# Side-chain swaps in a minibinder against an AcrR family regulator

The target is an AcrR family DNA-binding transcriptional regulator from Bacillota.

Target sequence: MAKSFTETEKENIREKLIAECEKSWAKFGYKRTNLDSLCAKVGISKGAFYLFYNSKEELFCDVVDVIQDRLILIIQETMAGTPTKYDFAKALKLIYWEYDKGNLIFDFDNPDFIAFINKVPKEWLSKHQLNSLSGIHEIIKQSKLTLKVEEKKAMAVFDTLLSINMRKEHLIYDHFEVFNFMLDNMIEEIFE

Starting binder sequence: NMPKKLNKLSEKADPIVRREIRKLRQLQFWEGGGNPDFLKELKEIAEKYGDPSKPEKIREQVKELKELKEEWEKIVEEEKKKQ

Structure prediction before any mutation:
């Protein structure tokens, strides 16, 4: 560690660390993402890493925050004003693209994701909604759309649709097309 | 509305301010913009980064956040008066 960073320089480095960590997590998972590799890609020493974070897990928490922020931005852009059920579908299609890009990050039942959860500070966990159901519930609630079916049924359907991404390698057809086709039909049955 | 104005500011913001706007966006989404925690966090950002020792660019962006807070507070008060 040879130089002092301005606060803006620190934040630029933090943004680079977050970006490289997200890429590695999506591709290799939590356990196979290591600090030496991330620091090398950003151009800092491992010692300098500790100027930014106290642990690998703190960096991963920031990755989650950045991802959740992108999802919130999608929802805000598509669901502005008085949204229709078709705006709701557009939001979920864009969220599905984020699931595809995030890959292993969104594989919530994978032991690799669970290993991350087990090492994250509990106070951080208590303040974060790390499951699809909470997000789906909030989108339905904020939409003020009228449901034709029980809310839990609607939530289960949309959660199941998003989970298509976890088995995309087993589908015999373009998984974006399958997701879009099912979603476009399901919104007619779920919303008035 | 407040989310759209926050997003506009975020696009051009210094990295420090952008990180703080991300926290505000989370609070607004889950808790609502009229929630005391959201307004408290906005005030704390202004106190932390509006201080004269901070670069002028950051102080100007914090001033924009304060103006958004004041605008939002007026909207909330106006909605309450419609009762």
């Amino acid at each position: 560690m040879a130089k002092s960073f301005t606060e803006t320089e620190k934040e630029n480095i933090r943004e680079k660390l977050i970006a490289e960590c997200e890429k590695s997590w999506a591709k290799f998972g939590y356990k196979r993402t290591n600090l030496d590799s991330l620091c090398a890609k950003v151009g800092i020493s491992k010692g300098a890493f500790y100027l930014f974070y106290n642990s690998k897990e703190e960096l991963f928490c920031d990755v989650v925050d950045v991802i959740q922020d992108r999802l919130i931005l999608i929802i805000q852009e598509t669901m502005a004003g008085t949204p229709t059920k078709y705006d709701f579908a557009k939001a979920l299609k864009l969220i599905y693209w984020e699931y595809d890009k995030g890959n292993l990050i969104f594989d919530f039942d994978n032991p690799d994701f669970i290993a991350f959860i087990n090492k994250v500070p509990k106070e951080w966990l208590s303040k974060h909604q790390l499951n699809s159901l909470s997000g789906i519930h909030e989108i339905i609630k904020q939409s003020k759309l009228t449901l034709k079916v029980e809310e839990k049924k609607a939530m289960a359907v949309f959660d199941t649709l998003l989970s298509i991404n976890m088995r995309k390698e087993h589908l015999i057809y373009d998984h974006f097309e399958v997701f879009n086709f099912m979603l476009d039909n399901m919104i007619e049955e779920i919303f008035e | 509305n407040m989310p759209k104005k926050l997003n506009k500011l975020s696009e051009k913001a210094d990295p420090i301010v952008r990180r703080e706007i991300r926290k505000l966006r989370q609070l607004q989404f889950w808790e609502g913009g009229g929630n005391p925690d959201f307004l408290k966090e906005l005030k704390e950002i202004a106190e932390k980064y509006g201080d004269p020792s901070k670069p002028e660019k950051i102080r100007e962006q914090v001033k924009e956040l304060k103006e958004l807070k004041e605008e939002w507070e007026k909207i909330v008060e106006e909605e309450k008066k419609k009762q």

Every structure and outcome here is a computed prediction, unconfirmed by experiment.

## 1. P15I, F29T and I58Y

Q: Binder Pro15 rests on target Thr8 and Glu11, and binder Ile58 grazes that threonine. Binder Phe29 lies against target Ile72, Ile75, Glu138 and Gln142, with a backbone hydrogen bond to the last. Is the P15I/F29T/I58Y variant predicted to bind more strongly or more weakly than the starting design?

A: Far more weakly, so the start remains the incumbent, the best design so far. No reliable binding pose emerges. Losing the aromatic ring may undo the packing on the target's isoleucines, but any of the swaps could be responsible.

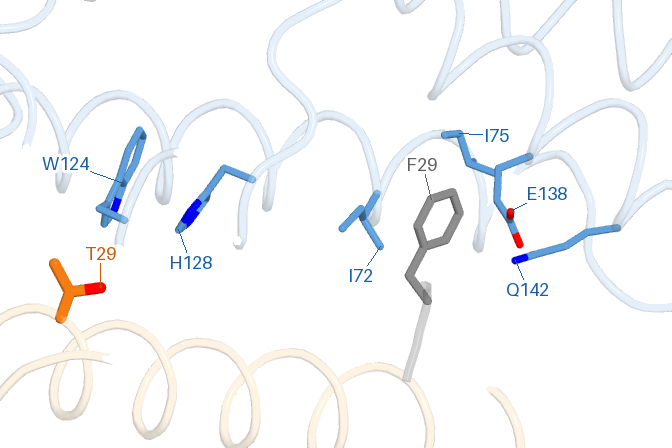
F29T (old side chain gray, new orange) is shown with target residues in blue, including Ile72, Ile75, Glu138 and Gln142. Dashes in these pictures mark polar contacts in a single prediction; the text counts only contacts that most of the models share.

## 2. F38L

Q: Phe38, in binder helix 3, makes no lasting contact with the target. What is F38L likely to do to binding?

A: Likely enhance it, and this variant becomes the incumbent. Leu38 also stays clear of the target, so contacts do not explain the gain. The smaller side chain may fit better within the binder.

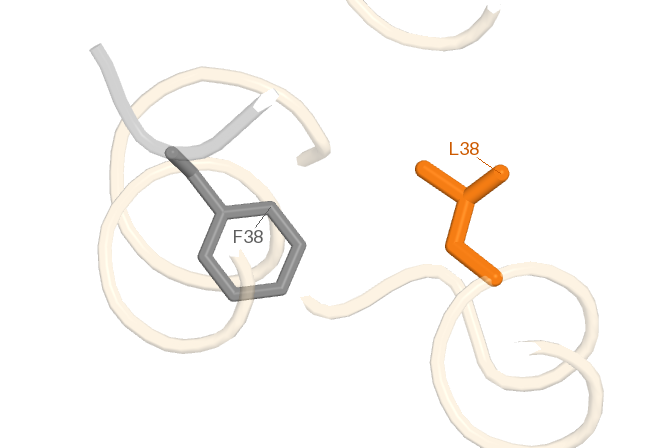
F38L is shown with no target residue close enough to draw.

## 3. P3I and E11K

Q: In binder helix 1, Pro3 touches target Glu77, while binder Glu11 has no regular target partner. Would adopting P3I/E11K be expected to improve our hit?

A: No, it is a lateral change, and the incumbent stays. Binder Ile3 meets target Gln76, and binder Lys11 only brushes target Glu77. These opposite charges probably meet too fleetingly to add much.

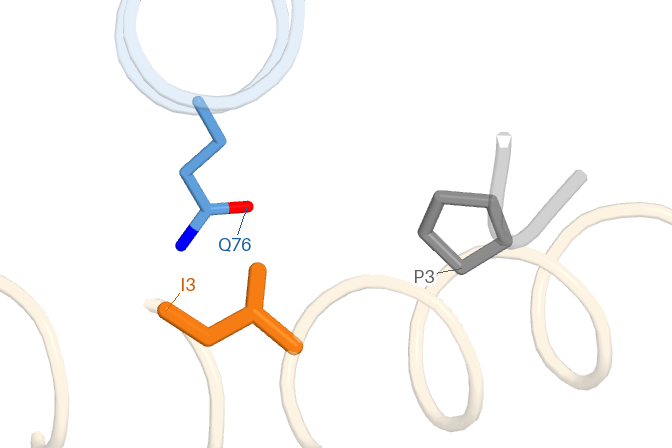
P3I is shown with target Gln76.

## 4. N7I, F29Q and L39F

Q: Binder Asn7, in helix 1, touches target Leu73, and binder Leu39, in helix 3, touches target Gln76. Binder Phe29, in helix 2, covers the target patch around Ile72 and Ile75. How does N7I/F29Q/L39F affect the computed thermodynamic favourability of binding?

A: It goes down sharply, and the swaps are dropped. The binder cannot be placed with confidence. Polar glutamine is plausibly a poor substitute for a ring on hydrophobic side chains, though the other swaps may contribute.

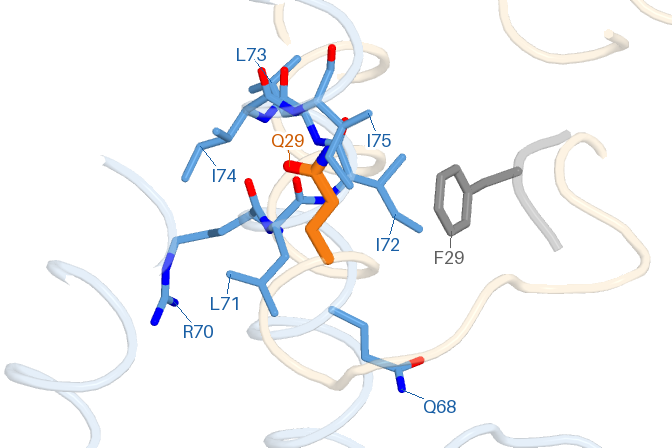
F29Q is shown with target residues including Gln68, Ile72, Leu73 and Ile75.

## 5. R25K and F29I

Q: Binder Arg25 forms a salt bridge with target Asp69 and lies along target Ile72, Leu73 and Gln76. One helical turn away, binder Phe29 shares Ile72. What does R25K/F29I do to the modelled strength of the complex?

A: It weakens it greatly, so the incumbent holds. No convincing complex forms. Charge and hydrophobic character are both preserved, which suggests that shape matters at one or both positions.

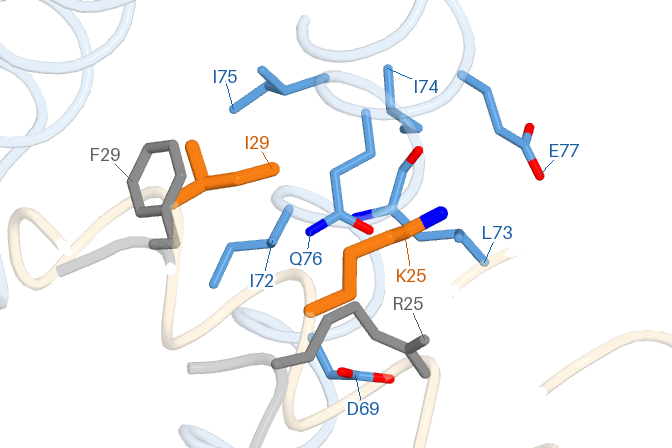
F29I and R25K are shown with target residues including Asp69, Ile72, Leu73, Ile75 and Gln76.

## 6. L39V and K69L

Q: Binder Leu39 leans on target Gln76, while Lys69, in binder helix 4, is off the interface. Which better describes L39V/K69L: a stronger predicted binder than the incumbent, or a weaker one?

A: A weaker one, and it is set aside. Neither new residue holds a target contact. Valine may be too short to reach Gln76, although its effect is not separated from that of K69L.

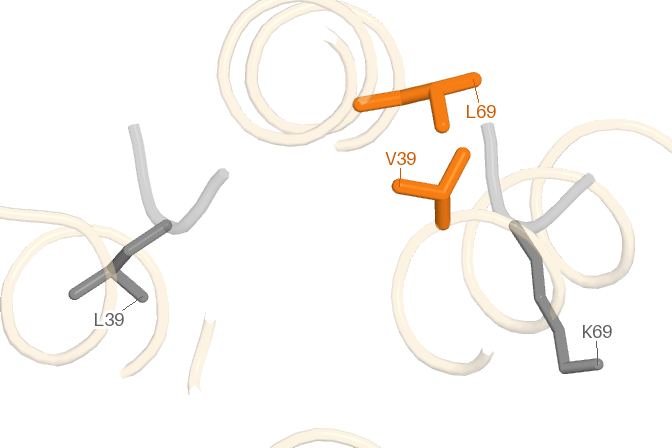
L39V and K69L are shown with no target residue within drawing range.

## 7. P15K

Q: In the incumbent, Pro15 sits at the start of helix 2, against target Glu11, Asn12 and Glu15. What is P15K likely to do to binding?

A: Likely diminish it severely, so proline stays. The variant has no dependable pose, despite offering a positive charge to an acidic patch. Proline's compact, rigid ring may start the helix and fit the surface in a way that flexible lysine cannot.

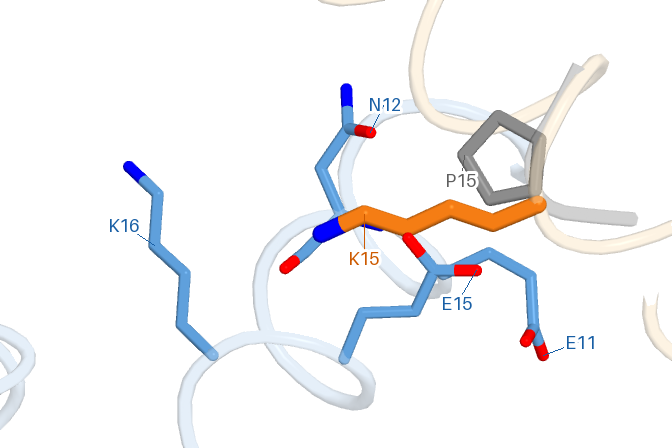
P15K is shown with target Glu11, Asn12, Glu15 and Lys16.

## 8. P15T, R18H and R22I

Q: Binder Pro15 touches that same acidic patch, where binder Arg18 forms a salt bridge with target Glu15. Binder Arg22 lies on target Val66 and Asp69. Would moving to P15T/R18H/R22I improve our hit?

A: No, a large setback is predicted, and the incumbent remains. The binder's placement becomes uncertain. Removing arginines probably costs attraction to the acidic target surface, but losing the proline might be enough alone.

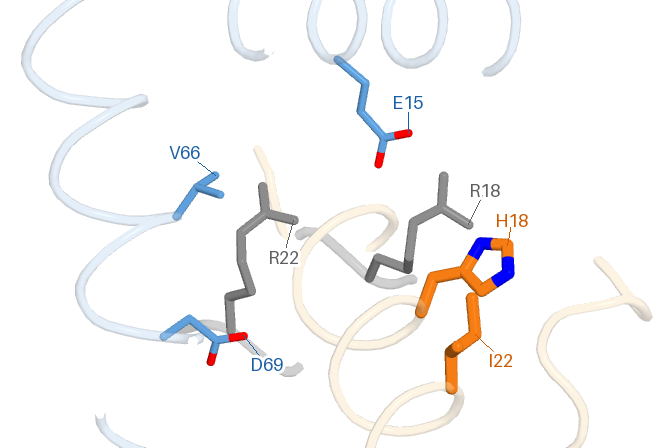
R22I and R18H are shown with target Glu15, Val66 and Asp69.

## 9. M2L, R19L and R25V

Q: Met2, in binder helix 1, has no stable target contact. Binder Arg19 touches target Glu11 and pairs with target Asp62, close to the like-charged target Arg14. Binder Arg25 pairs with target Asp69. How does M2L/R19L/R25V affect the predicted favourability of binding?

A: It falls steeply, and none of the swaps is kept. No trustworthy pose is found. Leucine and valine cannot form salt bridges, so the lost arginines are the likeliest cause, though neither is tested alone.

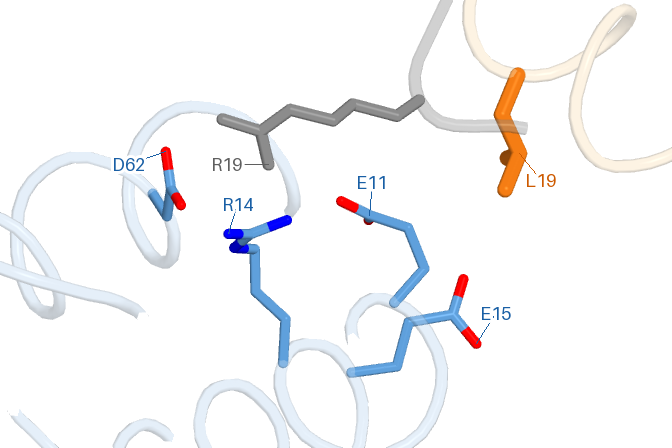
R19L is shown with target Glu11, Arg14, Glu15 and Asp62.

## 10. I16V and K54Q

Q: Ile16, in binder helix 2, rests against target Glu7 and Glu11, while Lys54 occupies a binder loop off the interface. What does I16V/K54Q do to the computed strength of the complex?

A: It strengthens it, and both swaps join F38L in the incumbent. Binder Val16 keeps the same partners, and binder Gln54 gains none. Binder Arg19 no longer sits close to target Arg14, which may ease repulsion, but neither swap can be credited individually.

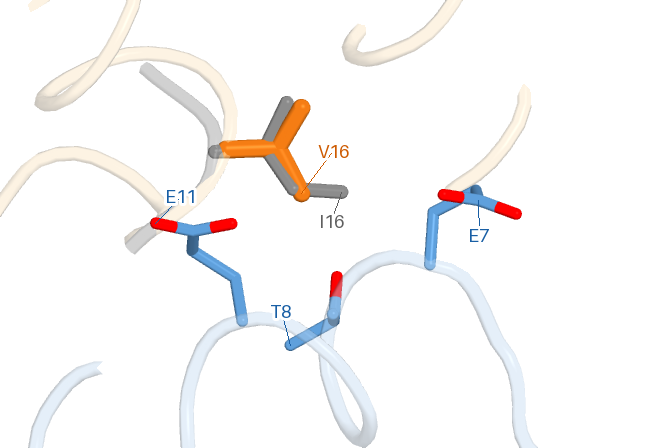
I16V is shown with target Glu7, Thr8 and Glu11.

## 11. G34N

Q: Gly34, in a binder loop, just skims target Gln142. Is the G34N variant expected to be a stronger binder than the incumbent, or a weaker one?

A: A weaker one, so glycine stays. Asn34 finds no lasting target partner. Binder Asn7 gains a hydrogen bond to target Gln76, and binder Gln26 meets target Ile72. However, binder Val16 loses target Glu11, and binder Arg19 again nears target Arg14. The loop may need glycine's backbone freedom to seat the neighbouring helix.

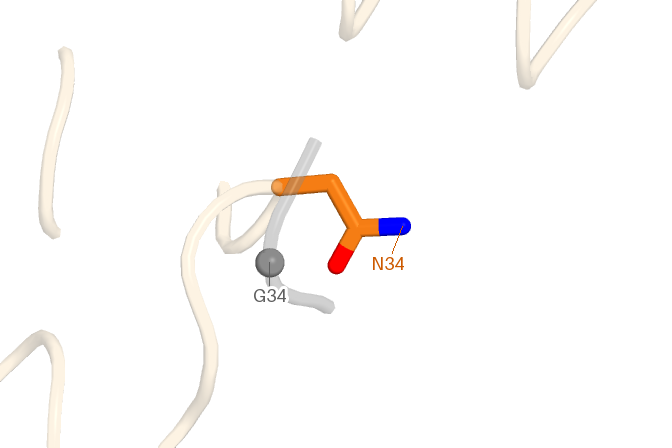
G34N is shown with no target residue near enough to include.

## 12. M2F and P15D

Q: Binder Met2 has no regular target partner, and binder Pro15 now rests on target Thr8 and Glu11. What is M2F/P15D likely to do to binding?

A: Likely diminish it greatly, and the variant is discarded. It lacks a credible pose. Aspartate may be repelled by the target's glutamates, but lysine also fares badly here, so losing proline is the simpler inference. M2F could contribute too.

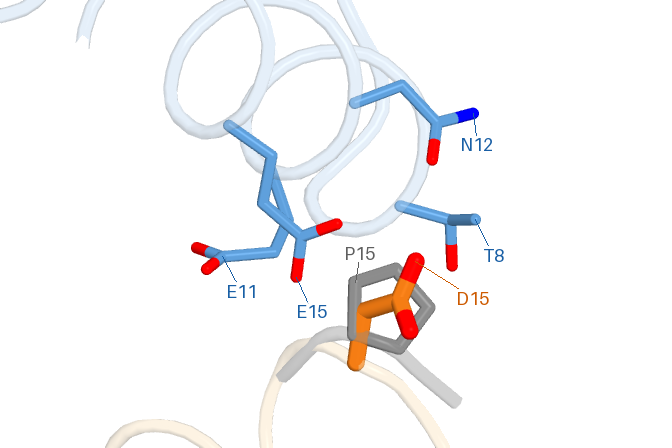
P15D is shown with target Thr8, Glu11, Asn12 and Glu15.

## 13. N1S, K40E and K69F

Q: The binder's terminal Asn1, Lys40 in helix 3 and Lys69 in helix 4 all lack sustained target contacts. Would replacing the incumbent with N1S/K40E/K69F improve our hit?

A: Yes, an improvement is predicted, and all three swaps carry forward. None of the new residues engages the target steadily. Binder Gln26 trades a hydrogen bond to the backbone of target Asp65 for one to target Gln68, and binder Val16 loses target Glu11. The benefit seems indirect and cannot be assigned to one swap.

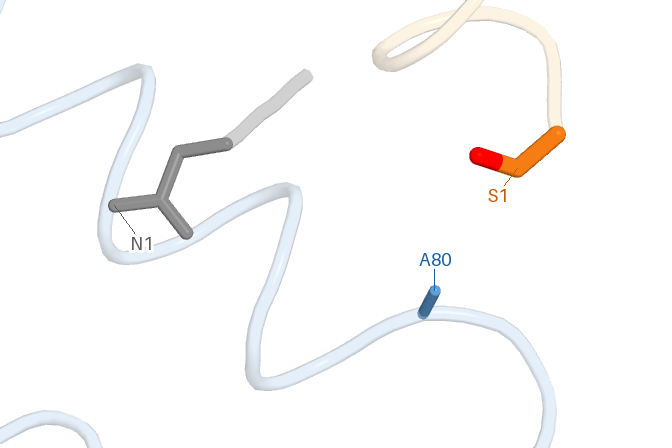
N1S is shown with target Ala80.

## 14. P3I

Q: Binder Pro3 now lies against target Gln76. How does P3I alone affect the modelled favourability of binding?

A: It goes down, and the incumbent stands. Binder Ile3 still touches Gln76, but binder Gln28 loses its hydrogen bond to that residue, and binder Arg25 loses its packing against target Asp69. The swap may nudge helix 2 here. Its neutral showing in variant 3 could reflect E11K or the different background.

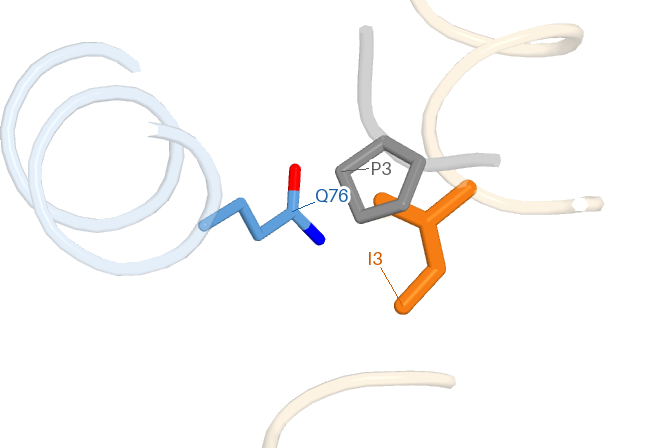
P3I is shown beside target Gln76.

## 15. M2P and G33I

Q: Neither Met2, early in binder helix 1, nor Gly33, in a binder loop, holds on to the target. What does M2P/G33I do to the predicted strength of the complex?

A: It strengthens it, making this variant the incumbent. Neither new residue gains a lasting contact, and binder Pro3 leaves target Gln76, so the contacts offer no explanation. Either swap might help by stiffening the backbone.

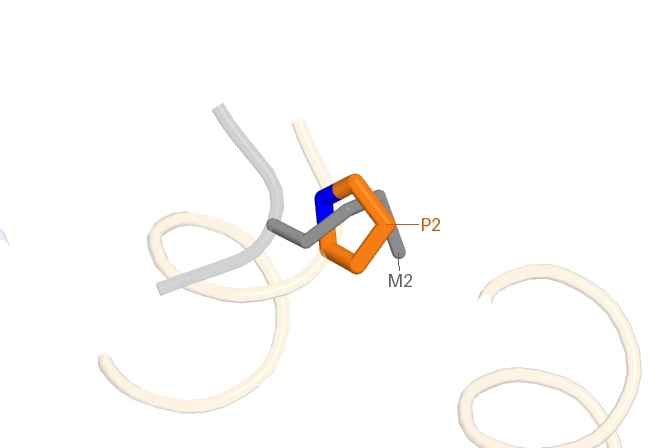
M2P is shown with no target residue in drawing range.

## What this target wants from a binder

The best design overall is variant 15, which carries N1S, M2P, I16V, G33I, F38L, K40E, K54Q and K69F. It is predicted to bind far better than the start, with a confidently modelled interface.

Final binder sequence: SPPKKLNKLSEKADPVVRREIRKLRQLQFWEGIGNPDLLEELKEIAEKYGDPSQPEKIREQVKELKELFEEWEKIVEEEKKKQ

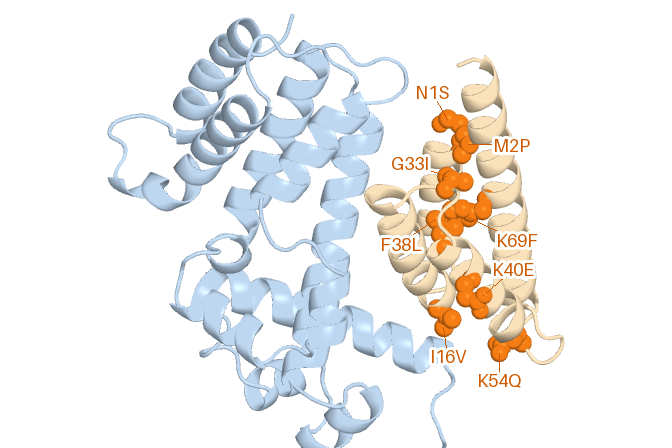
The final complex shows the target in pale blue and the binder in pale orange, with side chains that differ from the start as orange spheres.

Binder helix 2 carries the interface, and the predictions favor keeping its long, positive side chains. Binder Arg18 pairs with target Glu15, binder Arg19 with target Glu11 and Asp62, and binder Arg25 with target Asp69, while binder Arg22 lies over target Val66 and Asp69. Binder Arg19 is again near target Arg14, so that like-charge approach appears tolerable.

At one end of the helix, the predictions favor rigid binder Pro15 against target Thr8 and Glu11, with a branched residue such as binder Val16 on target Glu7. At the other, they favor aromatic binder Phe29 on target Ile72 and Ile75. Binder Asn7 and Trp30 add packing, and binder Asp14, Gln26 and Gln28 hydrogen-bond to target Thr8, Gln68 and Gln76 respectively, though none of these is tested alone.

The predictions disfavor every variant that replaces binder Pro15, Phe29 or an interface arginine, although among these only Pro15 is isolated by a single swap. They also favor keeping binder Pro3, Gly34 and, less certainly, Leu39. Apart from the conservative I16V, every retained swap lies off the contact surface, so the favored approach is to preserve the binding face and vary the scaffold around it.